# A nanobody against a Limnohabitans cupin

A phenylalanine on a β-strand marked this site on a cupin from an unclassified Limnohabitans, lying beneath the nanobody's CDR3 loop. All structures and binding effects described here were inferred by computation, and none was measured.

Target sequence: MSHASQLPDCDHSPTGIDGVTWNIMGQVYTPKQYDDKQFVWHATFPEESFVPPHTHPEQDEYLSPLNGSVEVVIEGVRTIVRTGEIGYLPKGIPHAFYNNSGKVVQAIFWAEPAGELPALYRRIHNIANPRKVTEISPEFGVVFEQPISSAR

Starting nanobody, numbered sequentially rather than by an antibody scheme: QVQLQESGGGLEQPGGSLRLSCATSGVGFRLYGMGWYRQAPGKQRELVATFYRSDGTDYADFVEGRFTISRDNAKNTVYLQMNGLRPEDTAVYYCHAQFLDLEAYRILDYWGQGTQVTVSS

A model of the two together, with the target as the first chain:
Amino acid sequence: MSHASQLPDCDHSPTGIDGVTWNIMGQVYTPKQYDDKQFVWHATFPEESFVPPHTHPEQDEYLSPLNGSVEVVIEGVRTIVRTGEIGYLPKGIPHAFYNNSGKVVQAIFWAEPAGELPALYRRIHNIANPRKVTEISPEFGVVFEQPISSAR
Amino acid sequence: QVQLQESGGGLEQPGGSLRLSCATSGVGFRLYGMGWYRQAPGKQRELVATFYRSDGTDYADFVEGRFTISRDNAKNTVYLQMNGLRPEDTAVYYCHAQFLDLEAYRILDYWGQGTQVTVSS
């Protein structure tokens, strides 16, 4: 029996599997389904939420907003992903997210394969310091671009 | 452009209190973190307290519950309430902000000019 078969049915509520909710630098992530082939989570982005440029070397990532829109930057090219659309974030390609919609945006994300993403979110849960997150993340297969120094 | 203006430093006796203020020029929605660092002569600048956009806070171990960071979003101002001051708290205190630059898609650090806090022996 696989590890996934011991989890509850697919979660249809705003809460995560087994009531799990992660605070990821002020964003709320809840796991909705996972096995070794994919990981699906719900994300709540407060206004002006920003995820800095980062890369998933081994995972393709997708998002679909449930309301409003999310700005996605892929290799410096800005794209707006709207409710009902799917954004594709290819493995190995740097991308960033920004909620400039003026409201709280909720979105479904998924990644193929799951990799170490659930473990990463568990590890960085409630870590408020973004530099600590970027130092930890490579251990779990997520590489942020170099930290920003003082403005010149 | 982000501008940081500190105030509230001065001379105090051991066990006394000071309240530092830092006003910013209206970058609240793009503020990623804001707080205070200090630098004593001959030492490296070190974190005192910071709050983050996520409402999380960090305090240095040496604070030992004596200092409290707070903010007034209506005035775009961050405060450091310093109680139980000790001579080793003597330093220049710098306001620090991490601001997201949406044109560069980068987080930039900004520093105030510093305000002197002196705690007599």
């Amino acid at each position: 029996m696989s590890h996934a078969s011991q989890l509850p049915d697919c979660d249809h509520s705003p809460t995560g599997i087994d009531g799990v909710t992660w605070n990821i630098m002020g964003q709320v992530y809840t796991p909705k389904q996972y096995d070794d082939k994919q990981f699906v989570w719900h994300a709540t982005f407060p206004e002006e939420s920003f995820v800095p440029p980062h890369t998933h070397p081994e995972q393709d990532e997708y998002l679909s907003p449930l309301n409003g829109s999310v700005e996605v930057v892929i290799e410096g090219v800005r794209t707006i992903v709207r409710t009902g659309e799917i954004g594709y974030l290819p493995k190995g390609i740097p991308h960033a997210f920004y909620n400039n919609s003026g409201k709280v945006v909720q979105a479904i994300f998924w990644a193929e394969p799951a990799g170490e993403l659930p473990a990463l979110y568990r590890r960085i849960h409630n870590i408020a310091n973004p530099r600590k997150v970027t130092e930890i993340s490579p251990e779990f297969g997520v590489v942020f671009e170099q930290p920003i120094s003082s403005a010149r | 452009q982000v501008q940081l203006q500190e105030s509230g430093g001065g001379l105090e006796q051991p066990g006394g209190s000071l309240r530092l203020s830092c006003a910013t020029s209206g970058v609240g929605f793009r503020l990623y973190g804001m707080g205070w660092y200090r630098q004593a002569p001959g030492k490296q600048r070190e974190l005192v307290a910071t709050f983050y956009r996520s409402d999380g806070t960090d305090y240095a171990d040496f604070v030992e519950g004596r200092f409290t960071i707070s903010r007034d979003n209506a005035k775009n101002t961050v405060y450091l309430q310093m109680n139980g001051l000790r001579p080793e708290d003597t330093a220049v205190y710098y306001c620090h902000a991490q601001f997201l630059d949406l044109e560069a898609y980068r987080i930039l650090d900004y520093w105030g000019q510093g305000t002197q806090v002196t705690v007599s022996s």

That phenylalanine, target F50, touched binder L100, Y105 and I107. Binder Y32 and Y52 rested against target P130, binder R53 lay against target E48, and binder D109 formed a salt bridge with target R131. Each design was built on the best one so far, the incumbent, and compared with it.

## CDR3 and the CDR2 edge

The L100F/D109T variant was predicted to engage the target far less strongly than the starting nanobody did. Binder L100 had covered target F50 and Y98, and D109 had paired with target R131, but the variant could not be placed reliably. Either the bulkier ring or the lost charge could have been responsible, and neither substitution was kept.

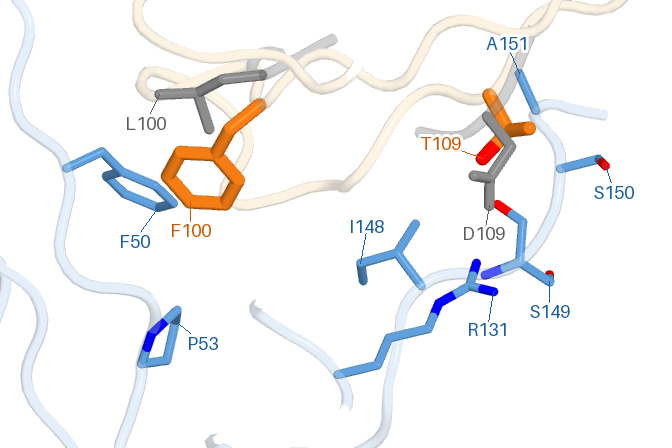
L100F and D109T laid onto the earlier pose near target F50 and R131, with old side chains gray, new ones orange and target residues blue. Only one of the repeated predictions is pictured each time, with dashes for its possible hydrogen bonds; some don't hold up in repeat predictions, and the text doesn't count them.

S54F was computed to be favorable for binding. The CDR2 serine had touched target M25, whereas phenylalanine spread across target G26, P46, E48 and S49, probably burying surface that serine was too small to cover. Binder R53 also gained a salt bridge to target E48, binder Q98 reached target P130, and the binder's I107 backbone hydrogen-bonded to target R131. This design became the incumbent.

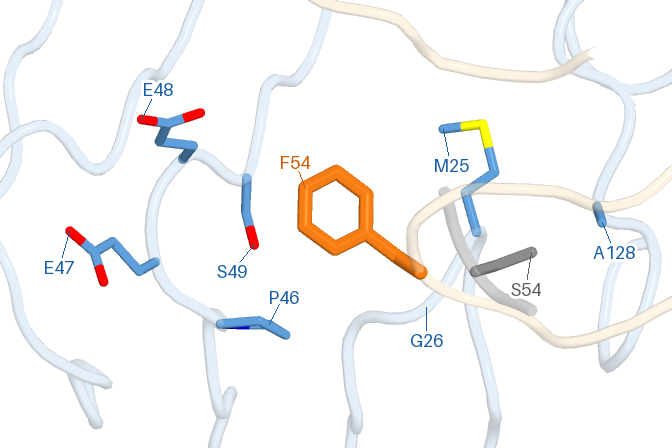
S54F beside target M25, G26, P46, E48 and S49.

According to the structural model, L102W with Y110W decreased binding. Binder L102 had touched target Y98 and made a backbone hydrogen bond to R78; tryptophan lost that bond and lay against target E71, V73, R78 and Y98. Binder Y110 had grazed target R152, while W110 found no stable partner. The pose shifted and binder I107 left target F50, suggesting that the added bulk disturbed existing packing. Both substitutions were dropped.

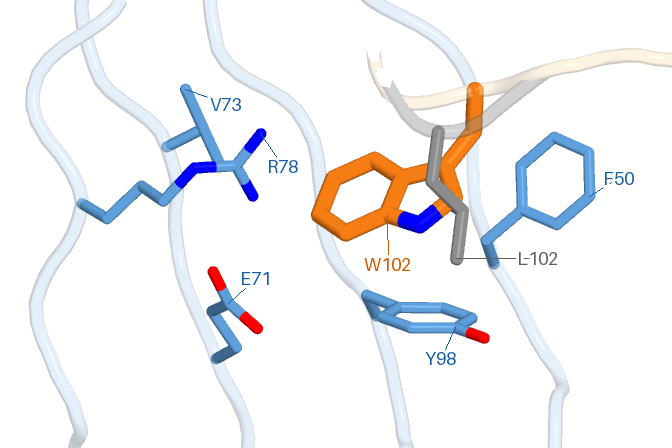
L102W among target E71, V73, R78 and Y98.

Calculations indicated that F54L with D109T strongly disfavored complex formation. No dependable arrangement emerged to show the new contacts. The pair removed both the ring lying on target G26 and P46 and the charge facing target R131. D109T had now appeared in two large losses, though never alone.

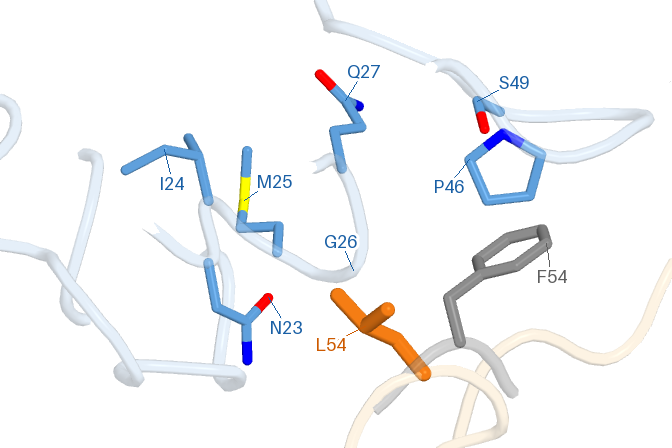
F54L laid onto the earlier pose near target G26, P46 and S49.

## Around target F50 and R131

The L100R/L102N variant was compared with the incumbent, and its predicted binding was far worse. The leucines had rested on target F50 and Y98, respectively, and their replacements left the binding geometry uncertain. Charged and polar groups are costly to bury, which may explain the loss, but the two effects could not be separated.

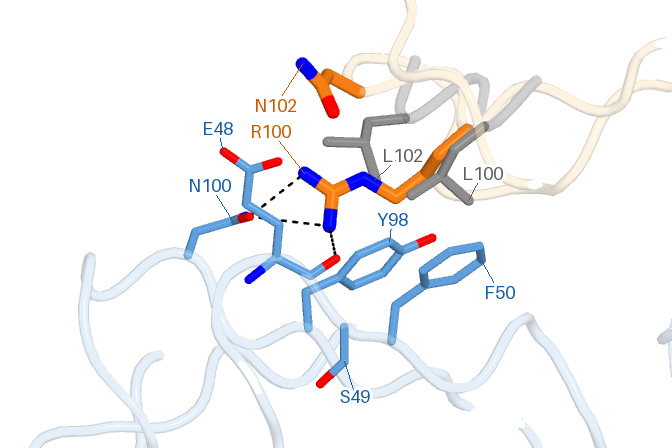
L100R and L102N near target F50, Y98 and N100.

The Y32F/L100M variant was expected to bind less strongly than the incumbent. Binder F32 kept target P130 and added F50, while M100 stayed on target F50 as leucine had. The losses lay elsewhere, including binder R53's salt bridge to target E48 and binder F54's contact with target P46. The local contacts did not reveal which substitution was responsible.

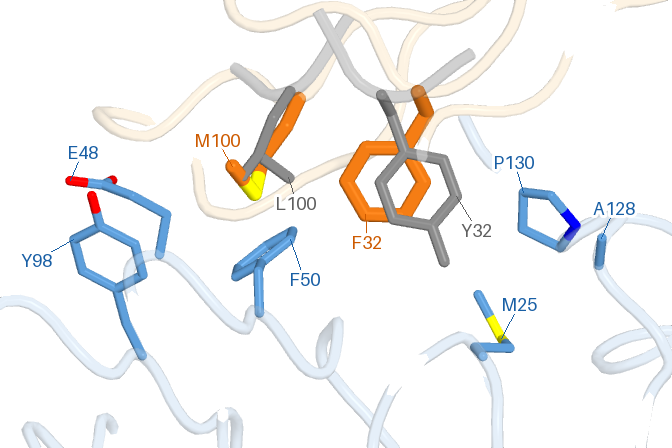
Y32F and L100M with target F50, Y98 and P130.

D109H was predicted to be highly unfavorable for binding. Aspartate had formed the salt bridge to target R131, and with histidine the model found no convincing placement for the nanobody. Histidine, like threonine, offers no negative charge to an arginine. This single substitution supported the inference that losing the acid had also hurt both D109T designs.

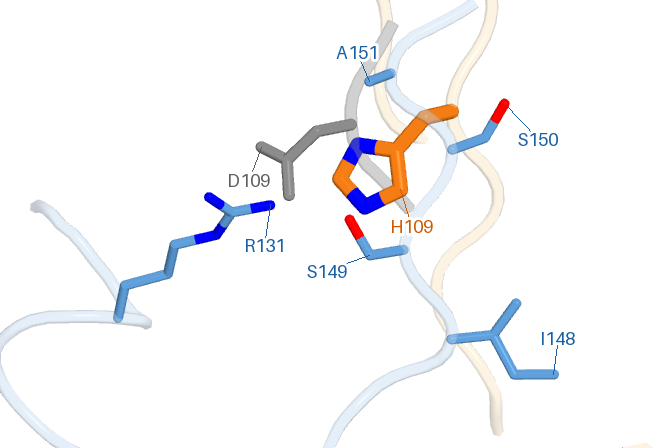
D109H near target R131, I148 and S150.

In the structural model, L102V with I107F left binding about the same. Binder V102 still touched target Y98, and F107 covered target F50, P52 and P130 as isoleucine had. Their backbone hydrogen bonds to target R78 and R131, respectively, disappeared, so preserved hydrophobic packing seemed to matter more than those bonds. The S54F design remained the incumbent.

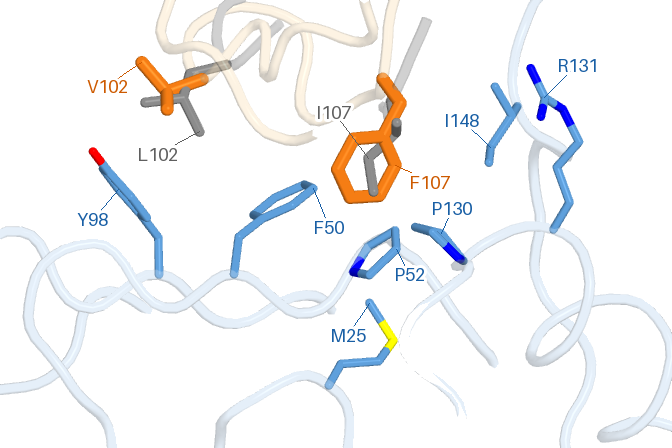
L102V and I107F with target F50, P52, Y98 and P130.

Calculations showed I107T strongly disfavoring complex formation. Isoleucine had sat among target F50, P52 and P130, whereas the threonine variant had no well-defined bound position. Threonine is also β-branched, but it is smaller and carries a hydroxyl. Together with the tolerated phenylalanine, this suggested that the patch needed a sizeable nonpolar side chain.

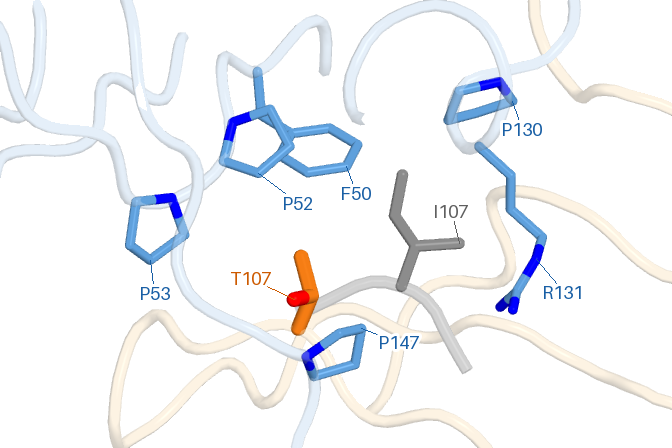
I107T among target F50, P52 and P130.

## Target Y98 and the C-terminal tail

Set against the incumbent, L102R was judged worse in predicted binding. Arginine stayed on target Y98 and added hydrogen bonds to target Y98 and N100, but the backbone bond to target R78 was lost. The valine design had lost that bond without a net penalty, so a likelier cost was partly desolvating and immobilizing a long, charged side chain.

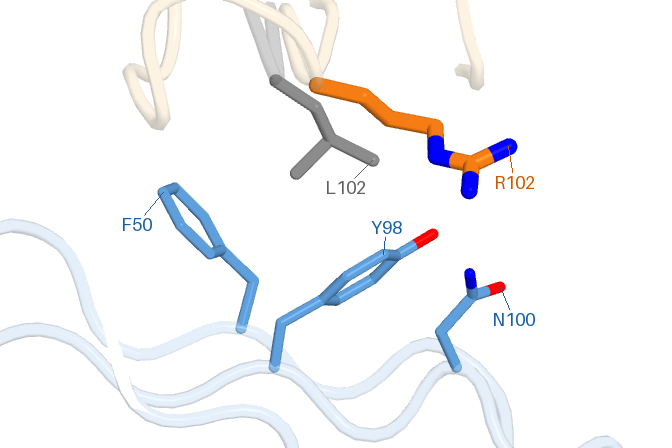
L102R beside target F50, Y98 and N100.

The Y110F variant was modelled as engaging the target about as strongly as the incumbent did. Tyrosine had only brushed target R152, and phenylalanine settled against target S150. The hydroxyl appeared to contribute little at this edge of the interface, and the substitution was not carried forward.

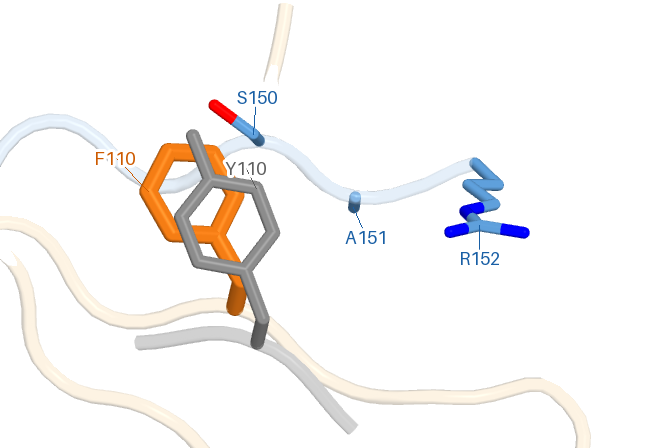
Y110F alongside target S150, A151 and R152.

## CDR1 and the middle of CDR3

Y32E was computed to be unfavorable for binding. The tyrosine ring had rested on target P130, but glutamate made no lasting contact. The nanobody shifted, gaining a backbone hydrogen bond between its I107 and target I148 while losing the salt bridge from its R53 to target E48. Aromatic rings stack well on proline, and a carboxylate probably could not supply that support.

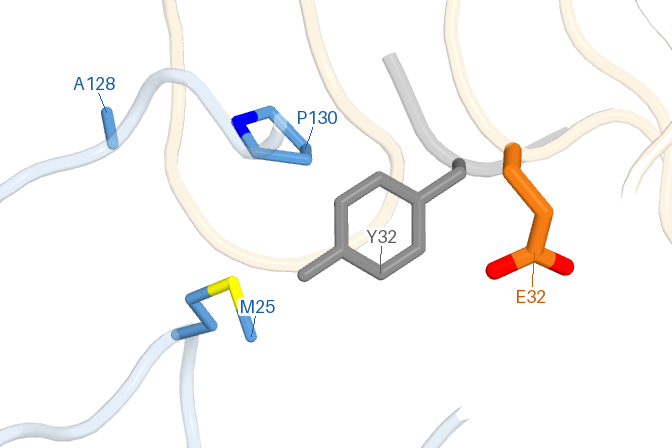
Y32E near target M25, A128 and P130.

According to the model, Y105N decreased binding to the target. Tyrosine had leaned on target V73; asparagine touched target F50 instead, and binder I107 lost its backbone bond to target R131. A short polar amide was probably a poor match for this largely nonpolar surface.

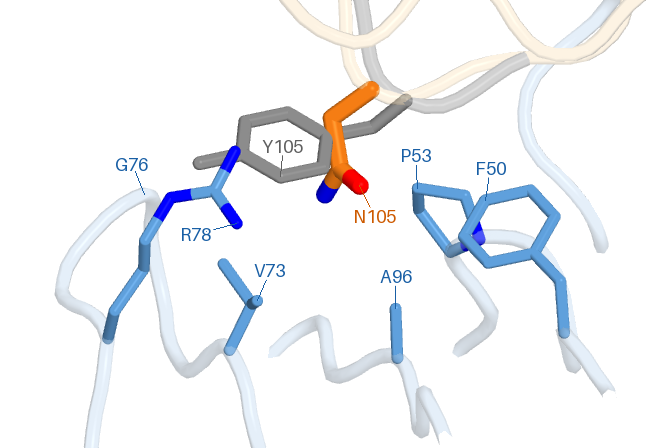
Y105N with target F50, V73 and A96.

Calculations indicated that Y32D disfavored complex formation. Like glutamate, aspartate gave up target P130 without finding another partner, and binder Q98 and I107 also came away from that proline. New contacts with target E145, P147 and I148 apparently did not compensate. Neither acid suited binder position 32, and the incumbent still carried only S54F.

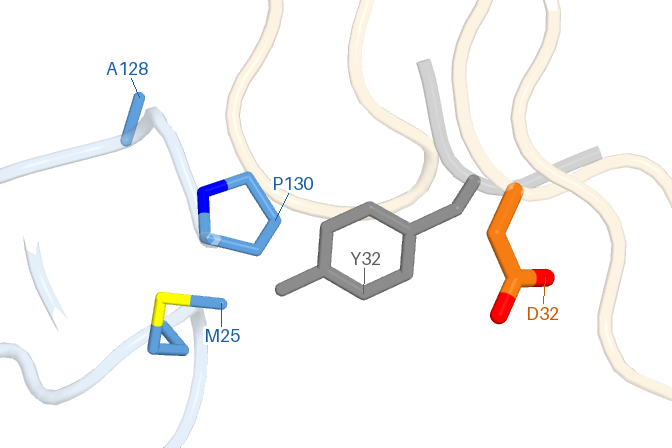
Y32D near target M25, A128 and P130.

The R30K/Y105I variant was weighed against the incumbent, and its predicted binding was better. Binder K30 preserved arginine's salt bridge to target E48 but lost its hydrogen bond to target Y98. Where binder Y105 had touched target V73, isoleucine contacted target F50, V73, A96 and Y98. That closer hydrophobic fit was a plausible cause, although neither substitution was tested alone. Binder Y32 also gained a hydrogen bond to the target's A128 backbone, and binder R106 a salt bridge to target E145. Both substitutions entered the incumbent.

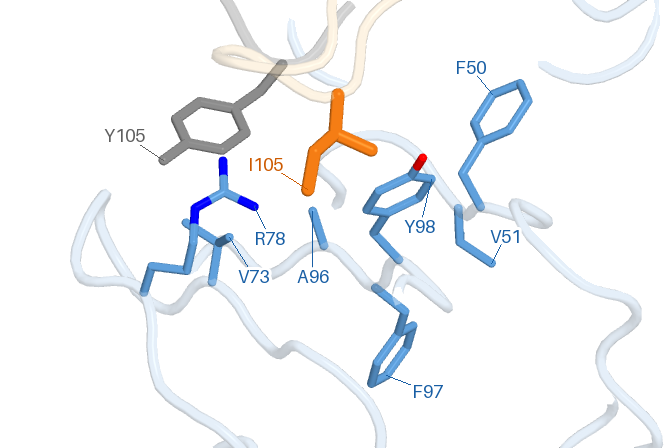
Y105I among target F50, V73, A96 and Y98.

## The target's short helix and its neighbors

The D58E/D109E variant was predicted to engage the target more strongly than the incumbent did. Binder position 58 remained marginal, skimming target K132 before and after. Binder E109 kept the salt bridge to target R131, added contact with target P147, and formed backbone hydrogen bonds with target I148 and S150. Its extra methylene may have let the charge reach the arginine while the main chains paired. However, binder D55 also gained hydrogen bonds to target N23 and G26, so a contribution from D58E in CDR2 remained possible. Both substitutions were carried forward.

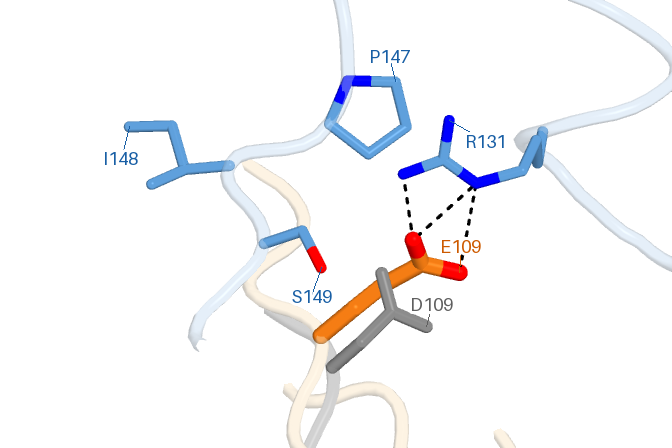
D109E with target R131, P147 and I148.

Y32F with Y52K was computed to be highly unfavorable for binding. Binder Y32 had touched target M25, F50 and P130 and hydrogen-bonded to the A128 backbone, while binder Y52 had covered target A128 and N129. The variant yielded no trustworthy complex. The missing hydroxyl, the exchange of a ring for a flexible cation, or both could have been responsible, and the incumbent stayed.

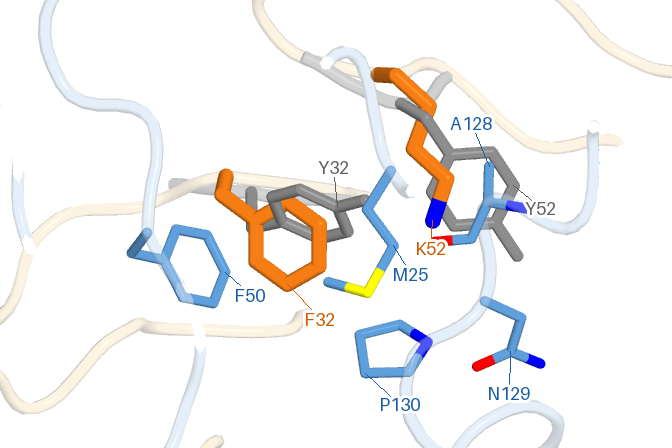
Y32F and Y52K laid onto the earlier pose near target A128, N129 and P130.

In the structural model, Y32W with Y52F greatly decreased binding. Binder W32 retained only target P130, losing M25, F50 and the hydrogen bond to A128. Binder F52 kept target A128 and N129 and added P130, but binder D55 lost its bonds to target N23 and G26. The contacts pointed toward a poor fit for tryptophan, without ruling out Y52F. Neither substitution was kept.

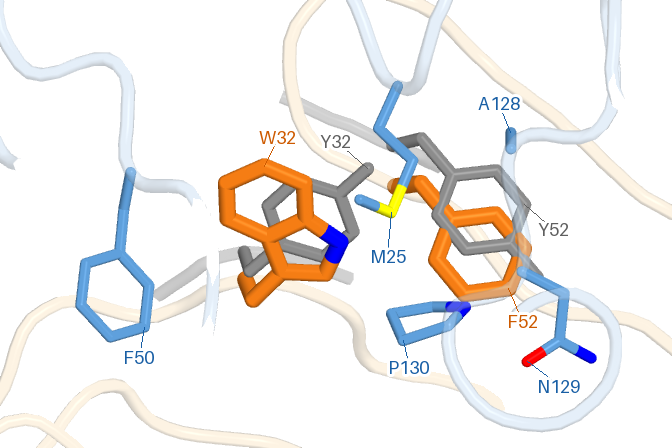
Y32W and Y52F with target M25, F50, A128, N129 and P130.

## The whole interface

The best design overall carried R30K, S54F, D58E, Y105I and D109E. It was predicted to bind far better than the starting nanobody, and its interface was modelled with confidence.

Final sequence: QVQLQESGGGLEQPGGSLRLSCATSGVGFKLYGMGWYRQAPGKQRELVATFYRFDGTEYADFVEGRFTISRDNAKNTVYLQMNGLRPEDTAVYYCHAQFLDLEAIRILEYWGQGTQVTVSS

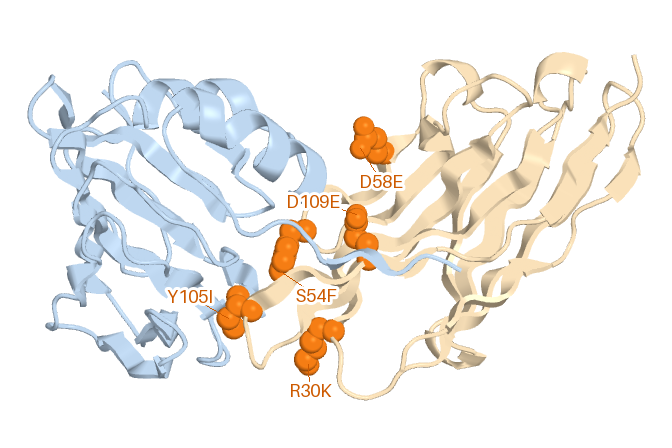
The whole final complex, with the target pale blue, the binder pale orange and the side chains that differ from the start as orange spheres.

The predictions favored a hydrophobic CDR3 over target F50 and Y98, with leucines at binder positions 100 and 102 and isoleucines at 105 and 107. Binder V102 and F107 were tolerated together, but every design that put a polar or charged replacement at these positions fared worse, even when it gained hydrogen bonds.

Beside that core, they favored an acid at binder position 109 facing target R131, with glutamate doing best in the company of D58E. They also favored phenylalanine at binder position 54 against target G26 and P46, and retention of binder Y32 and Y52 along target A128 to P130. In the best model, binder K30 and R53 supplied positive charges to target E48, while the peripheral binder position 110 had accepted either tyrosine or phenylalanine.

The changes to avoid, on these predictions, were removing the acid at binder position 109, putting one at 32, and making the CDR3 core polar. Designs that introduced tryptophan also lost ground, although each carried two substitutions.